A tyrosine stood out on the surface we were looking at, its broad ring set on a helix with a tiny glycine roughly a turn away on either side. It belonged to our target, a DUF357 domain-containing protein, and the binder was a helical miniprotein of 65 residues. Every structure and binding effect here was predicted by a model, and none was measured.

The target sequence was: MNQRERIEKDLTMFEERLEKIDLSRASKIVFIAVAMAKQYHSDAKYYLEKKDYFTAFGCINYAHGLLDAHLKIKNKKEKKKKG

The starting binder was: QSESEQERVLRSIAREARDFIRLILEDAGELDDPTVQFLLSSMDRAIEQGDFEEFFRLFRELASQ

The predicted pose of the binder on its target:
């Protein structure tokens, strides 16, 4: 699988993951993390079209990592009981 | 010819990602975990070496644990 195909697969996976995220009652920090993820997903498409595969790779992996991290924020805030 | 604009942009993204995940881990009370400390140090070394594929692999591992 070449670099373009790998990045395209990751772009599609991001869209599928985003559809499954439940933002009801999400904190402001979670909203910000998801908004940043969406922006970097868009940036990855831009750099892919320019054939800047290294930058596209960075953008889409950051976008996926932001989605991974939003659960960590959500779960830890519940345990800490801080507002 | 040497450091391209593409490489400069990618380094900036990696530094932002590192700072953001550190803030999340601090808020979660996980900065004292030796595994977390090792991964953060490895990420810093990856940025210094320009190994951004390794950097984002470590970032995703840290974000998902």
């Amino acid at each position: 699988m070449n670099q373009r195909e790998r990045i395209e697969k990751d772009l599609t996976m991001f869209e599928e993951r985003l559809e499954k995220i439940d933002l009801s009652r999400a904190s402001k920090i979670v909203f910000i993390a998801v908004a940043m993820a969406k922006q970097y997903h868009s940036d990855a498409k831009y750099y892919l079209e320019k054939k800047d595969y290294f930058t596209a790779f960075g953008c889409i992996n950051y976008a996926h990592g932001l989605l991974d991290a939003h659960l960590k924020i959500k779960n830890k805030k519940e345990k800490k009981k801080k507002g | 010819q040497s450091e391209s604009e593409q490489e400069r942009v990618l380094r900036s993204i990696a530094r932002e990602a590192r700072d953001f995940i550190r803030l999340i881990l601090e808020d979660a009370g996980e900065l004292d975990d030796p595994t977390v400390q090792f991964l953060l140090s490895s990420m810093d070394r990856a940025i210094e070496q320009g190994d951004f594929e390794e950097f984002f692999r470590l970032f995703r591992e840290l974000a998902s644990q």

That binder had no reliably predicted position on the target. Each variant was built from, and compared with, the best design so far, which I'll call the reference.

We began with E to R at position 16, in the binder's first helix. According to the prediction, this left it about as good at holding the target as before. The charge was reversed, but neither version could be placed reliably, so there were no contacts to compare. The reference stayed.

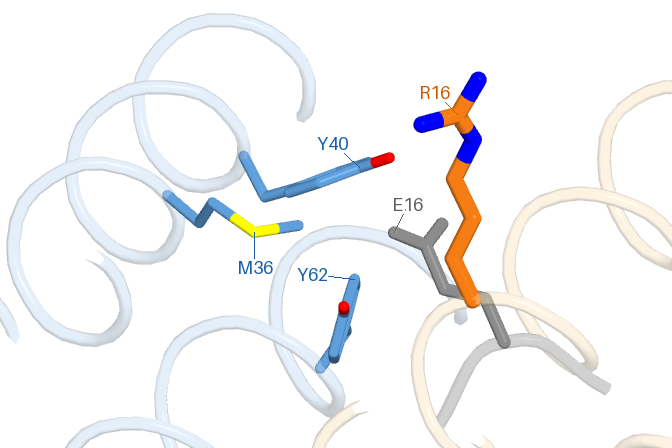
E to R at binder position 16 near target M36, Y40 and Y62, with the old side chain gray, the new one orange and target residues blue. Throughout, dashed lines are the polar contacts of just the one model drawn; the text follows the consensus of the predictions, so the two can differ.

When the binder took on R to H at position 60, in its third helix, its predicted engagement was impaired. Histidine is shorter and mostly uncharged, but with both placements uncertain, I couldn't point to a lost interaction.

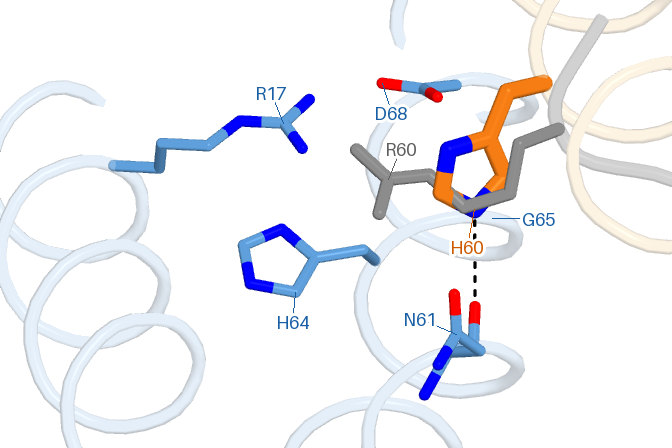
R to H at binder position 60, with target R17, N61, H64, G65 and D68.

With I to K at position 24 engineered into the first helix, the target was expected to find a looser partner. A charge had replaced a hydrophobic side chain, though again no trustworthy complex showed why that mattered.

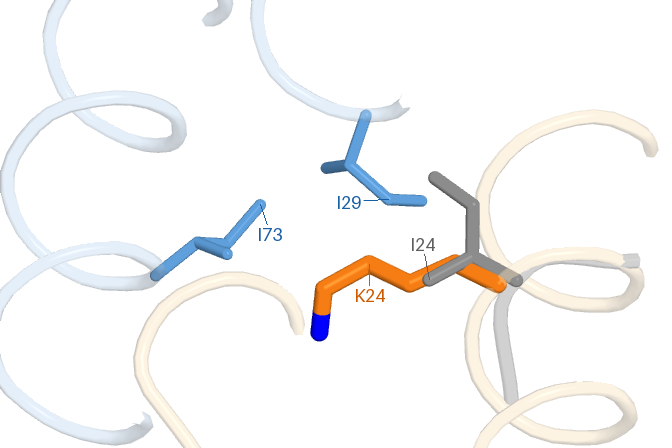
I to K at binder position 24, with the old binder laid onto the new pose beside target I29 and I73.

Q to H at position 6, early in the first helix, made the binder roughly no better or worse at holding the target, the model said. Both side chains can form hydrogen bonds, and neither gave a settled pose. We kept the glutamine.

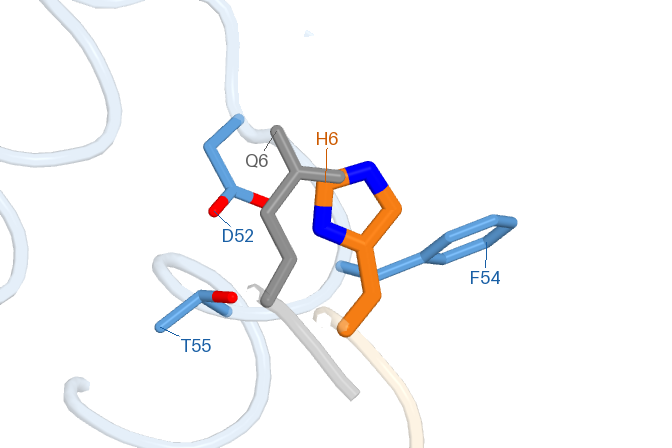
Q to H at binder position 6, with target D52, F54 and T55.

Once the binder took on A to R at position 63, late in the third helix, its computed engagement weakened. A methyl group had become a long, charged arm, but the placement remained too uncertain to explain the drop.

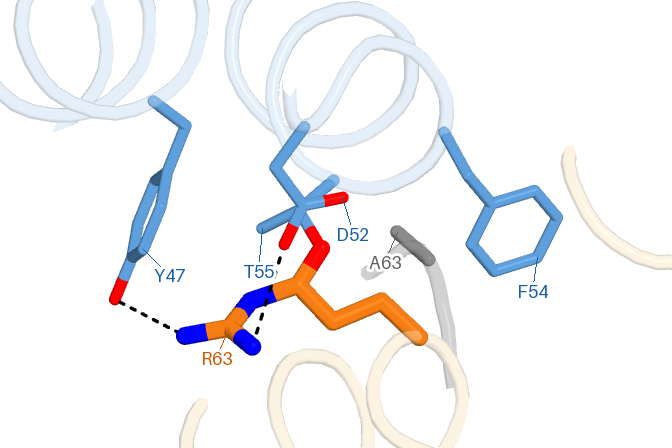
A to R at binder position 63, with the old binder laid onto the new pose beside target Y47, D52, F54 and T55.

L to M at position 10, in the first helix, offered the target a tighter predicted partner. Now we had a credible complex, with the methionine resting against target F54, T55 and G58. Its flexible, unbranched chain may have fitted beside that glycine more easily than leucine's fork. This variant became the reference.

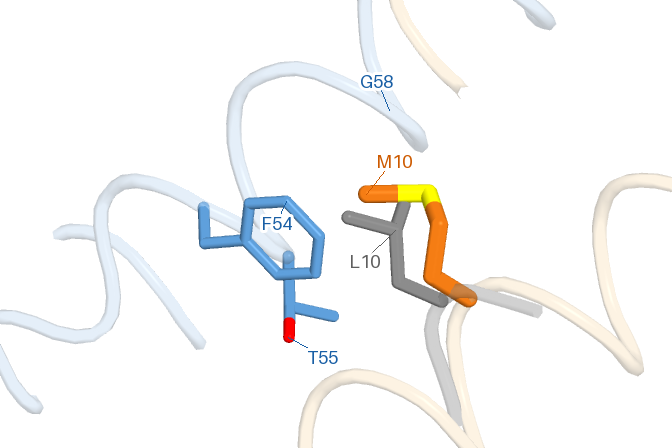
L to M at binder position 10, with target F54, T55 and G58.

According to the prediction, A to N at position 63 made the binder worse at holding the target. The alanine had nestled against target D68 and A69, and with asparagine the pose became unreliable. Like the earlier arginine, it was perhaps too large for the space.

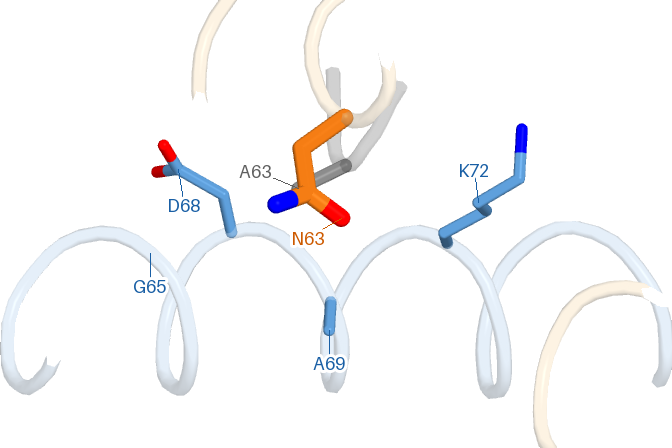
A to N at binder position 63, with target G65, D68, A69 and K72.

When the binder took on R to Y at position 60, its modelled engagement was severely impaired. The arginine had formed a salt bridge with target D68 and a hydrogen bond with N61, despite the positive R17 nearby. With tyrosine, no dependable pose remained. Neither this ring nor the earlier histidine offered arginine's reach and steady charge, which plausibly explained both results.

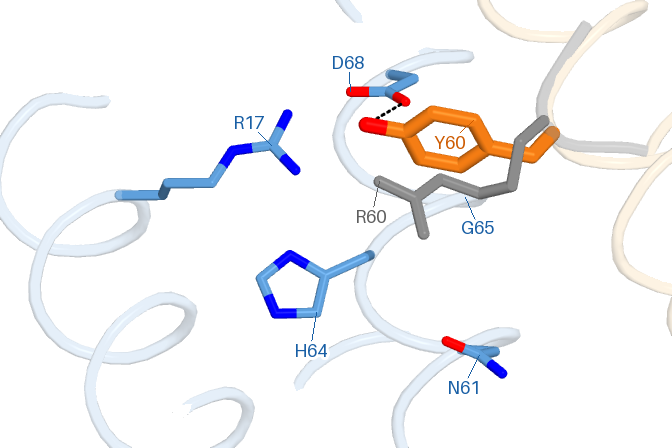
R to Y at binder position 60, with target R17, N61, H64, G65 and D68.

With L to F at position 62 engineered into the binder's third helix, the target was expected to find a far looser partner. The leucine had only grazed target K72, so its contacts hardly explained why the model could no longer place the binder. The ring may have disturbed the binder's own packing.

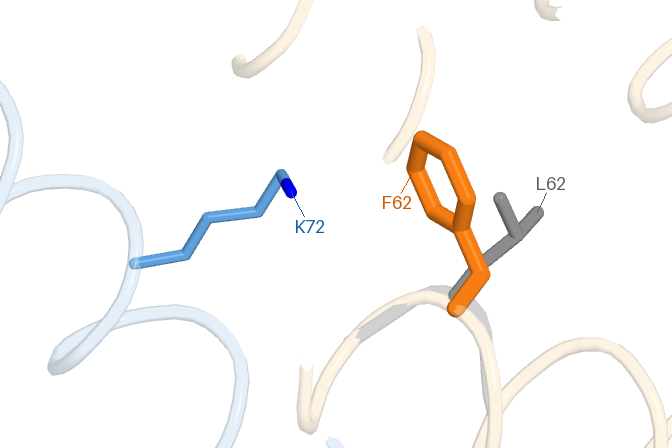
L to F at binder position 62, with target K72.

A to I at position 17, in the first helix, left the binder much worse at holding the target in the prediction. The alanine had lain against target Y62, the tyrosine I opened with, and isoleucine gave no convincing complex. I would infer that the ring left little room for a branched side chain.

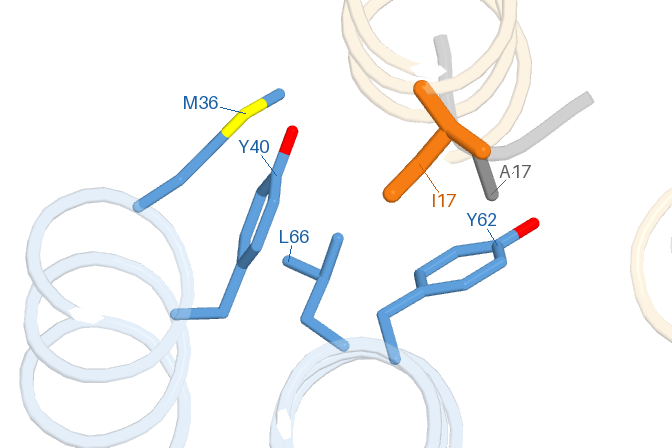
A to I at binder position 17, with target M36, Y40, Y62 and L66.

Once the binder took on F to P at position 20, its computed engagement suffered. The phenylalanine had covered a hydrophobic patch made of target I29, I32, A33, M36 and L66. Proline removed that ring and probably strained the first helix too, and the pose became uncertain.

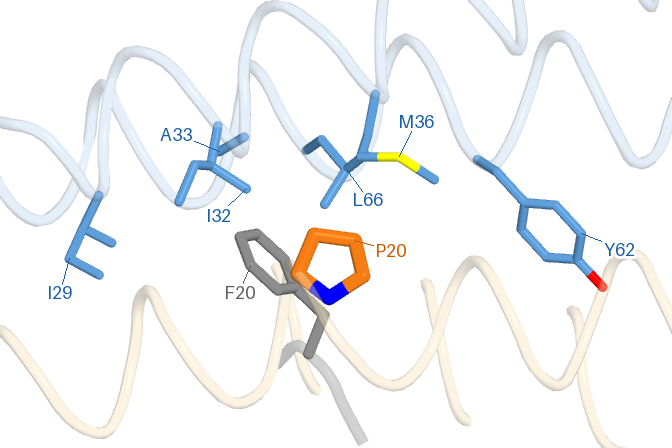
F to P at binder position 20, with target I29, I32, A33, M36, Y62 and L66.

D to E at position 27, near the end of the first helix, gave the target a tighter predicted partner. Aspartate had merely brushed target I73, whereas glutamate packed against I29. The charge was unchanged, so the extra methylene probably supplied useful reach. Binder I24 also picked up target I29, while binder Q6 lost its packing against F54. We carried this mutation forward.

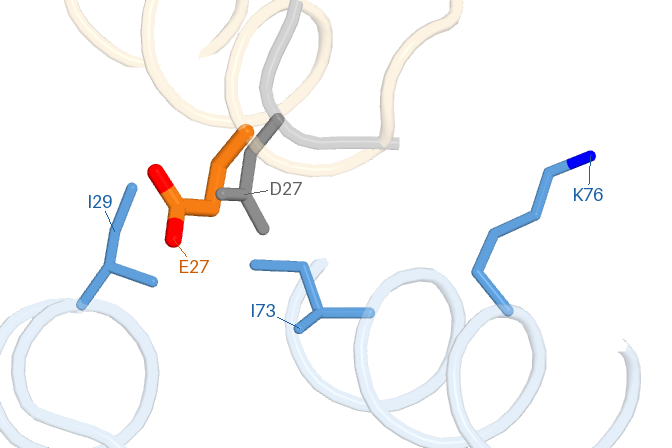
D to E at binder position 27, with target I29, I73 and K76.

According to the prediction, E to V at position 53, in the third helix, made the binder better at holding the target. Both side chains only skimmed target F57, so the local contacts didn't explain the gain. Shedding a charge beside an aromatic ring may have helped, as may a distant new backbone hydrogen bond between binder E27 and target K76. This became the reference.

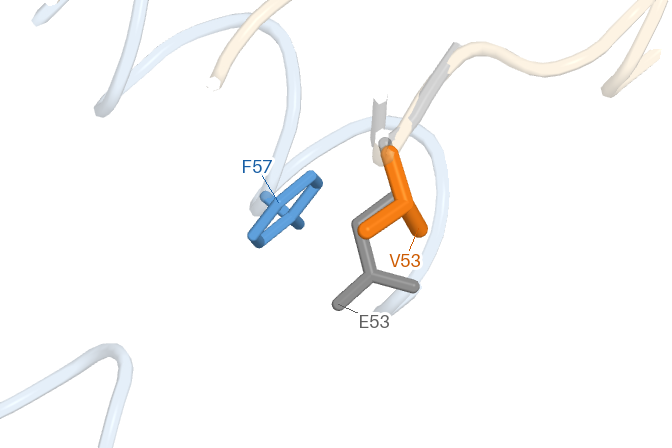
E to V at binder position 53, with target F57.

When the binder took on Q to M at position 6, its expected engagement fell sharply. Glutamine had packed against target D52, in a loop, and hydrogen-bonded to it. Methionine made only glancing contact with D52 and F54. That suggested a need for a hydrogen-bond donor, which histidine could also supply, although its neutral result came before we had a reliable pose.

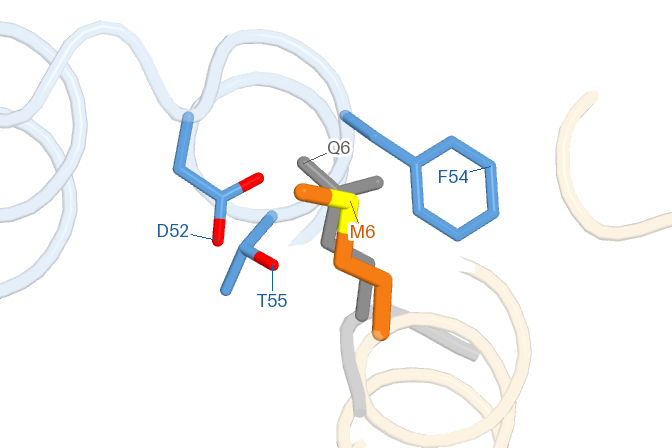
Q to M at binder position 6, with target D52, F54 and T55.

With A to I at position 63 engineered in, the target was predicted to find a looser partner. Alanine had been sitting against target G65 and A69. Isoleucine met D68, A69 and K72 instead, and binder L25 lost its hold on K72. Charged, polar and hydrophobic replacements had now all fared worse, which pointed to size as the likely problem.

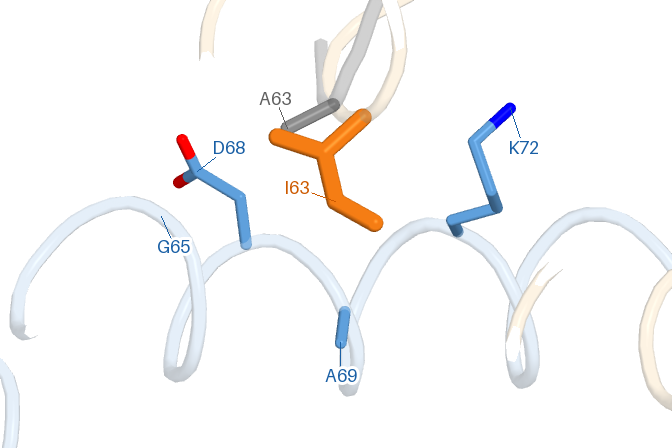
A to I at binder position 63, with target G65, D68, A69 and K72.

F to Y at position 59, in the third helix, improved the binder's hold on the target, the model said. The ring still packed against target Y62 and G65, and the tyrosine added hydrogen bonds to the backbone of Y62 and L66. Those bonds apparently outweighed the loss of binder A63's contact with target A69. The tyrosine joined the reference.

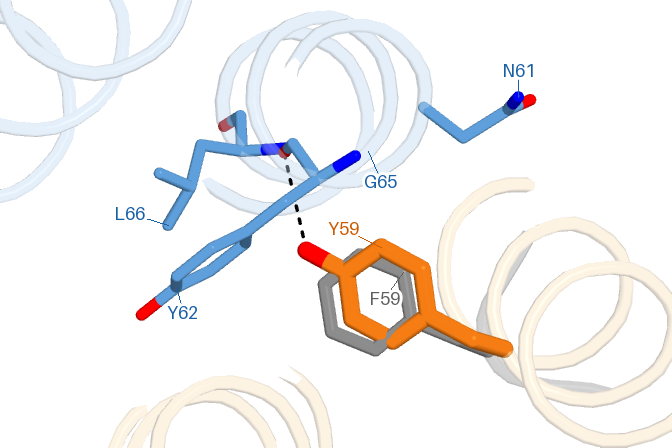
F to Y at binder position 59, with target N61, Y62, G65 and L66.

Once the binder took on I to L at position 24, its modelled engagement was greatly impaired. Isoleucine had packed against target I29, A69 and I73, and leucine traded A69 for A33. Binder E27 also lost its packing on I73 and its backbone bond to K76. Taken with the earlier lysine, this suggested that the patch needed isoleucine's shape as well as its hydrophobicity.

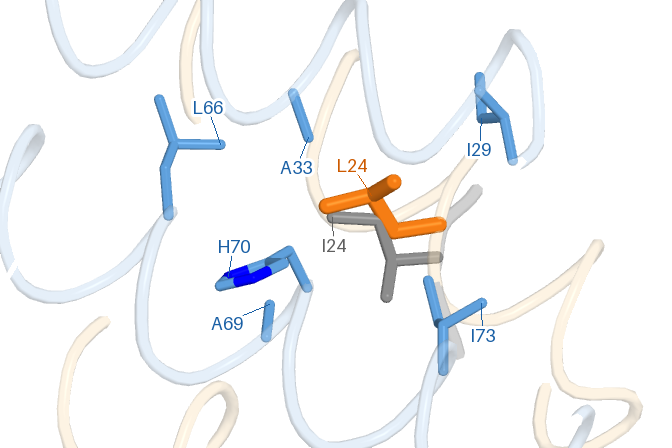
I to L at binder position 24, with target I29, A33, L66, A69, H70 and I73.

L to Q at position 25, next along that helix, presented the target with a far looser predicted partner. Leucine had leaned on target K72, probably along its hydrocarbon stem, while glutamine scarcely reached it. Binder I24 lost target I29, and E27 lost its bond to K76. Binder L23 gained I29 and E16 gained a backbone bond to Y62, but these apparently did not compensate.

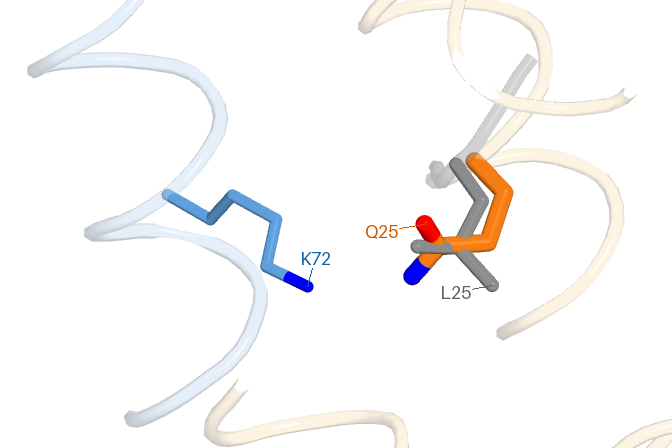
L to Q at binder position 25, with target K72.

V to R at position 9, in the first helix, came together with F to I at position 56, in the third. According to the prediction, the pair made the binder better at holding the target. Valine had hardly touched target Y47 and T55, while arginine packed against both and formed a salt bridge with D52. Isoleucine kept phenylalanine's contacts with target F57, G58, N61 and Y62.

Elsewhere, binder I13 gained target C59, I24 gained A33, and A17 gained a backbone hydrogen bond to Y40. Binder M10 lost target G58, and E16 lost its packing on M36 and Y62. The salt bridge was a tempting explanation, but neither mutation was tried alone, so neither could take the credit. Both were kept.

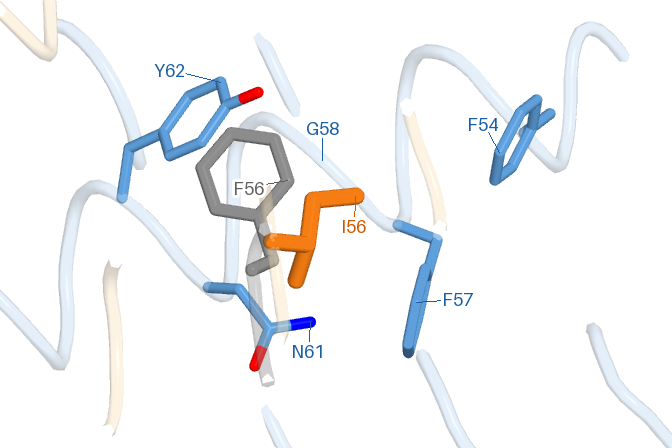
F to I at binder position 56, with target F54, F57, G58, N61 and Y62.

That variant was the best overall, with a confidently modelled interface and far better predicted binding than the start. It carried V to R at position 9, L to M at 10, D to E at 27, E to V at 53, F to I at 56 and F to Y at 59.

Its sequence was: QSESEQERRMRSIAREARDFIRLILEEAGELDDPTVQFLLSSMDRAIEQGDFVEFIRLYRELASQ

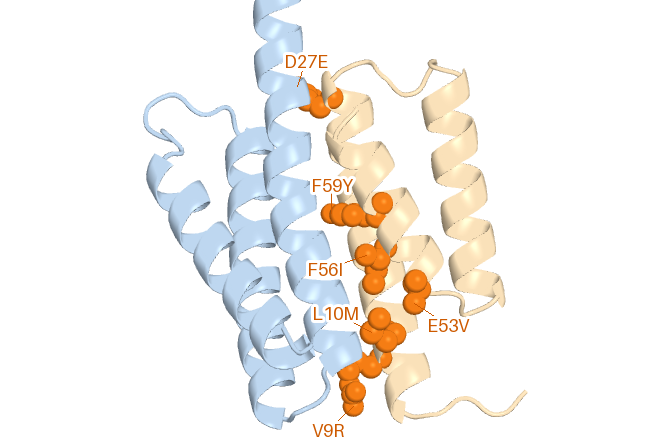
The whole final complex, with the target pale blue, the binder pale orange and the side chains that differ from the start as orange spheres.

So what did this target want from a binder? The predictions favored a largely hydrophobic face across the first and third helices, with well-placed polar anchors. Around target Y62, they favored a small alanine at binder position 17 and a tyrosine at 59 that could both pack and bond to the backbone, with isoleucines at 13 and 56 alongside. Toward target I29, they favored phenylalanine at 20, isoleucine at 24 and glutamate's reach at 27, with leucine at 25 against K72.

At the other end, the predictions favored methionine at binder position 10 and valine at 53, both beside target F54. Target D52 was well served by glutamine at 6 and arginine at 9, though the latter was tested only together with isoleucine at 56. Target N61 and D68 were best met by arginine at 60.

The changes to avoid, on these predictions, were extra bulk at binder positions 17, 62 and 63, proline at 20, a ring at 60, loss of the hydrogen-bond donor at 6, a polar side chain at 25, and a charge or even a shifted branch at 24.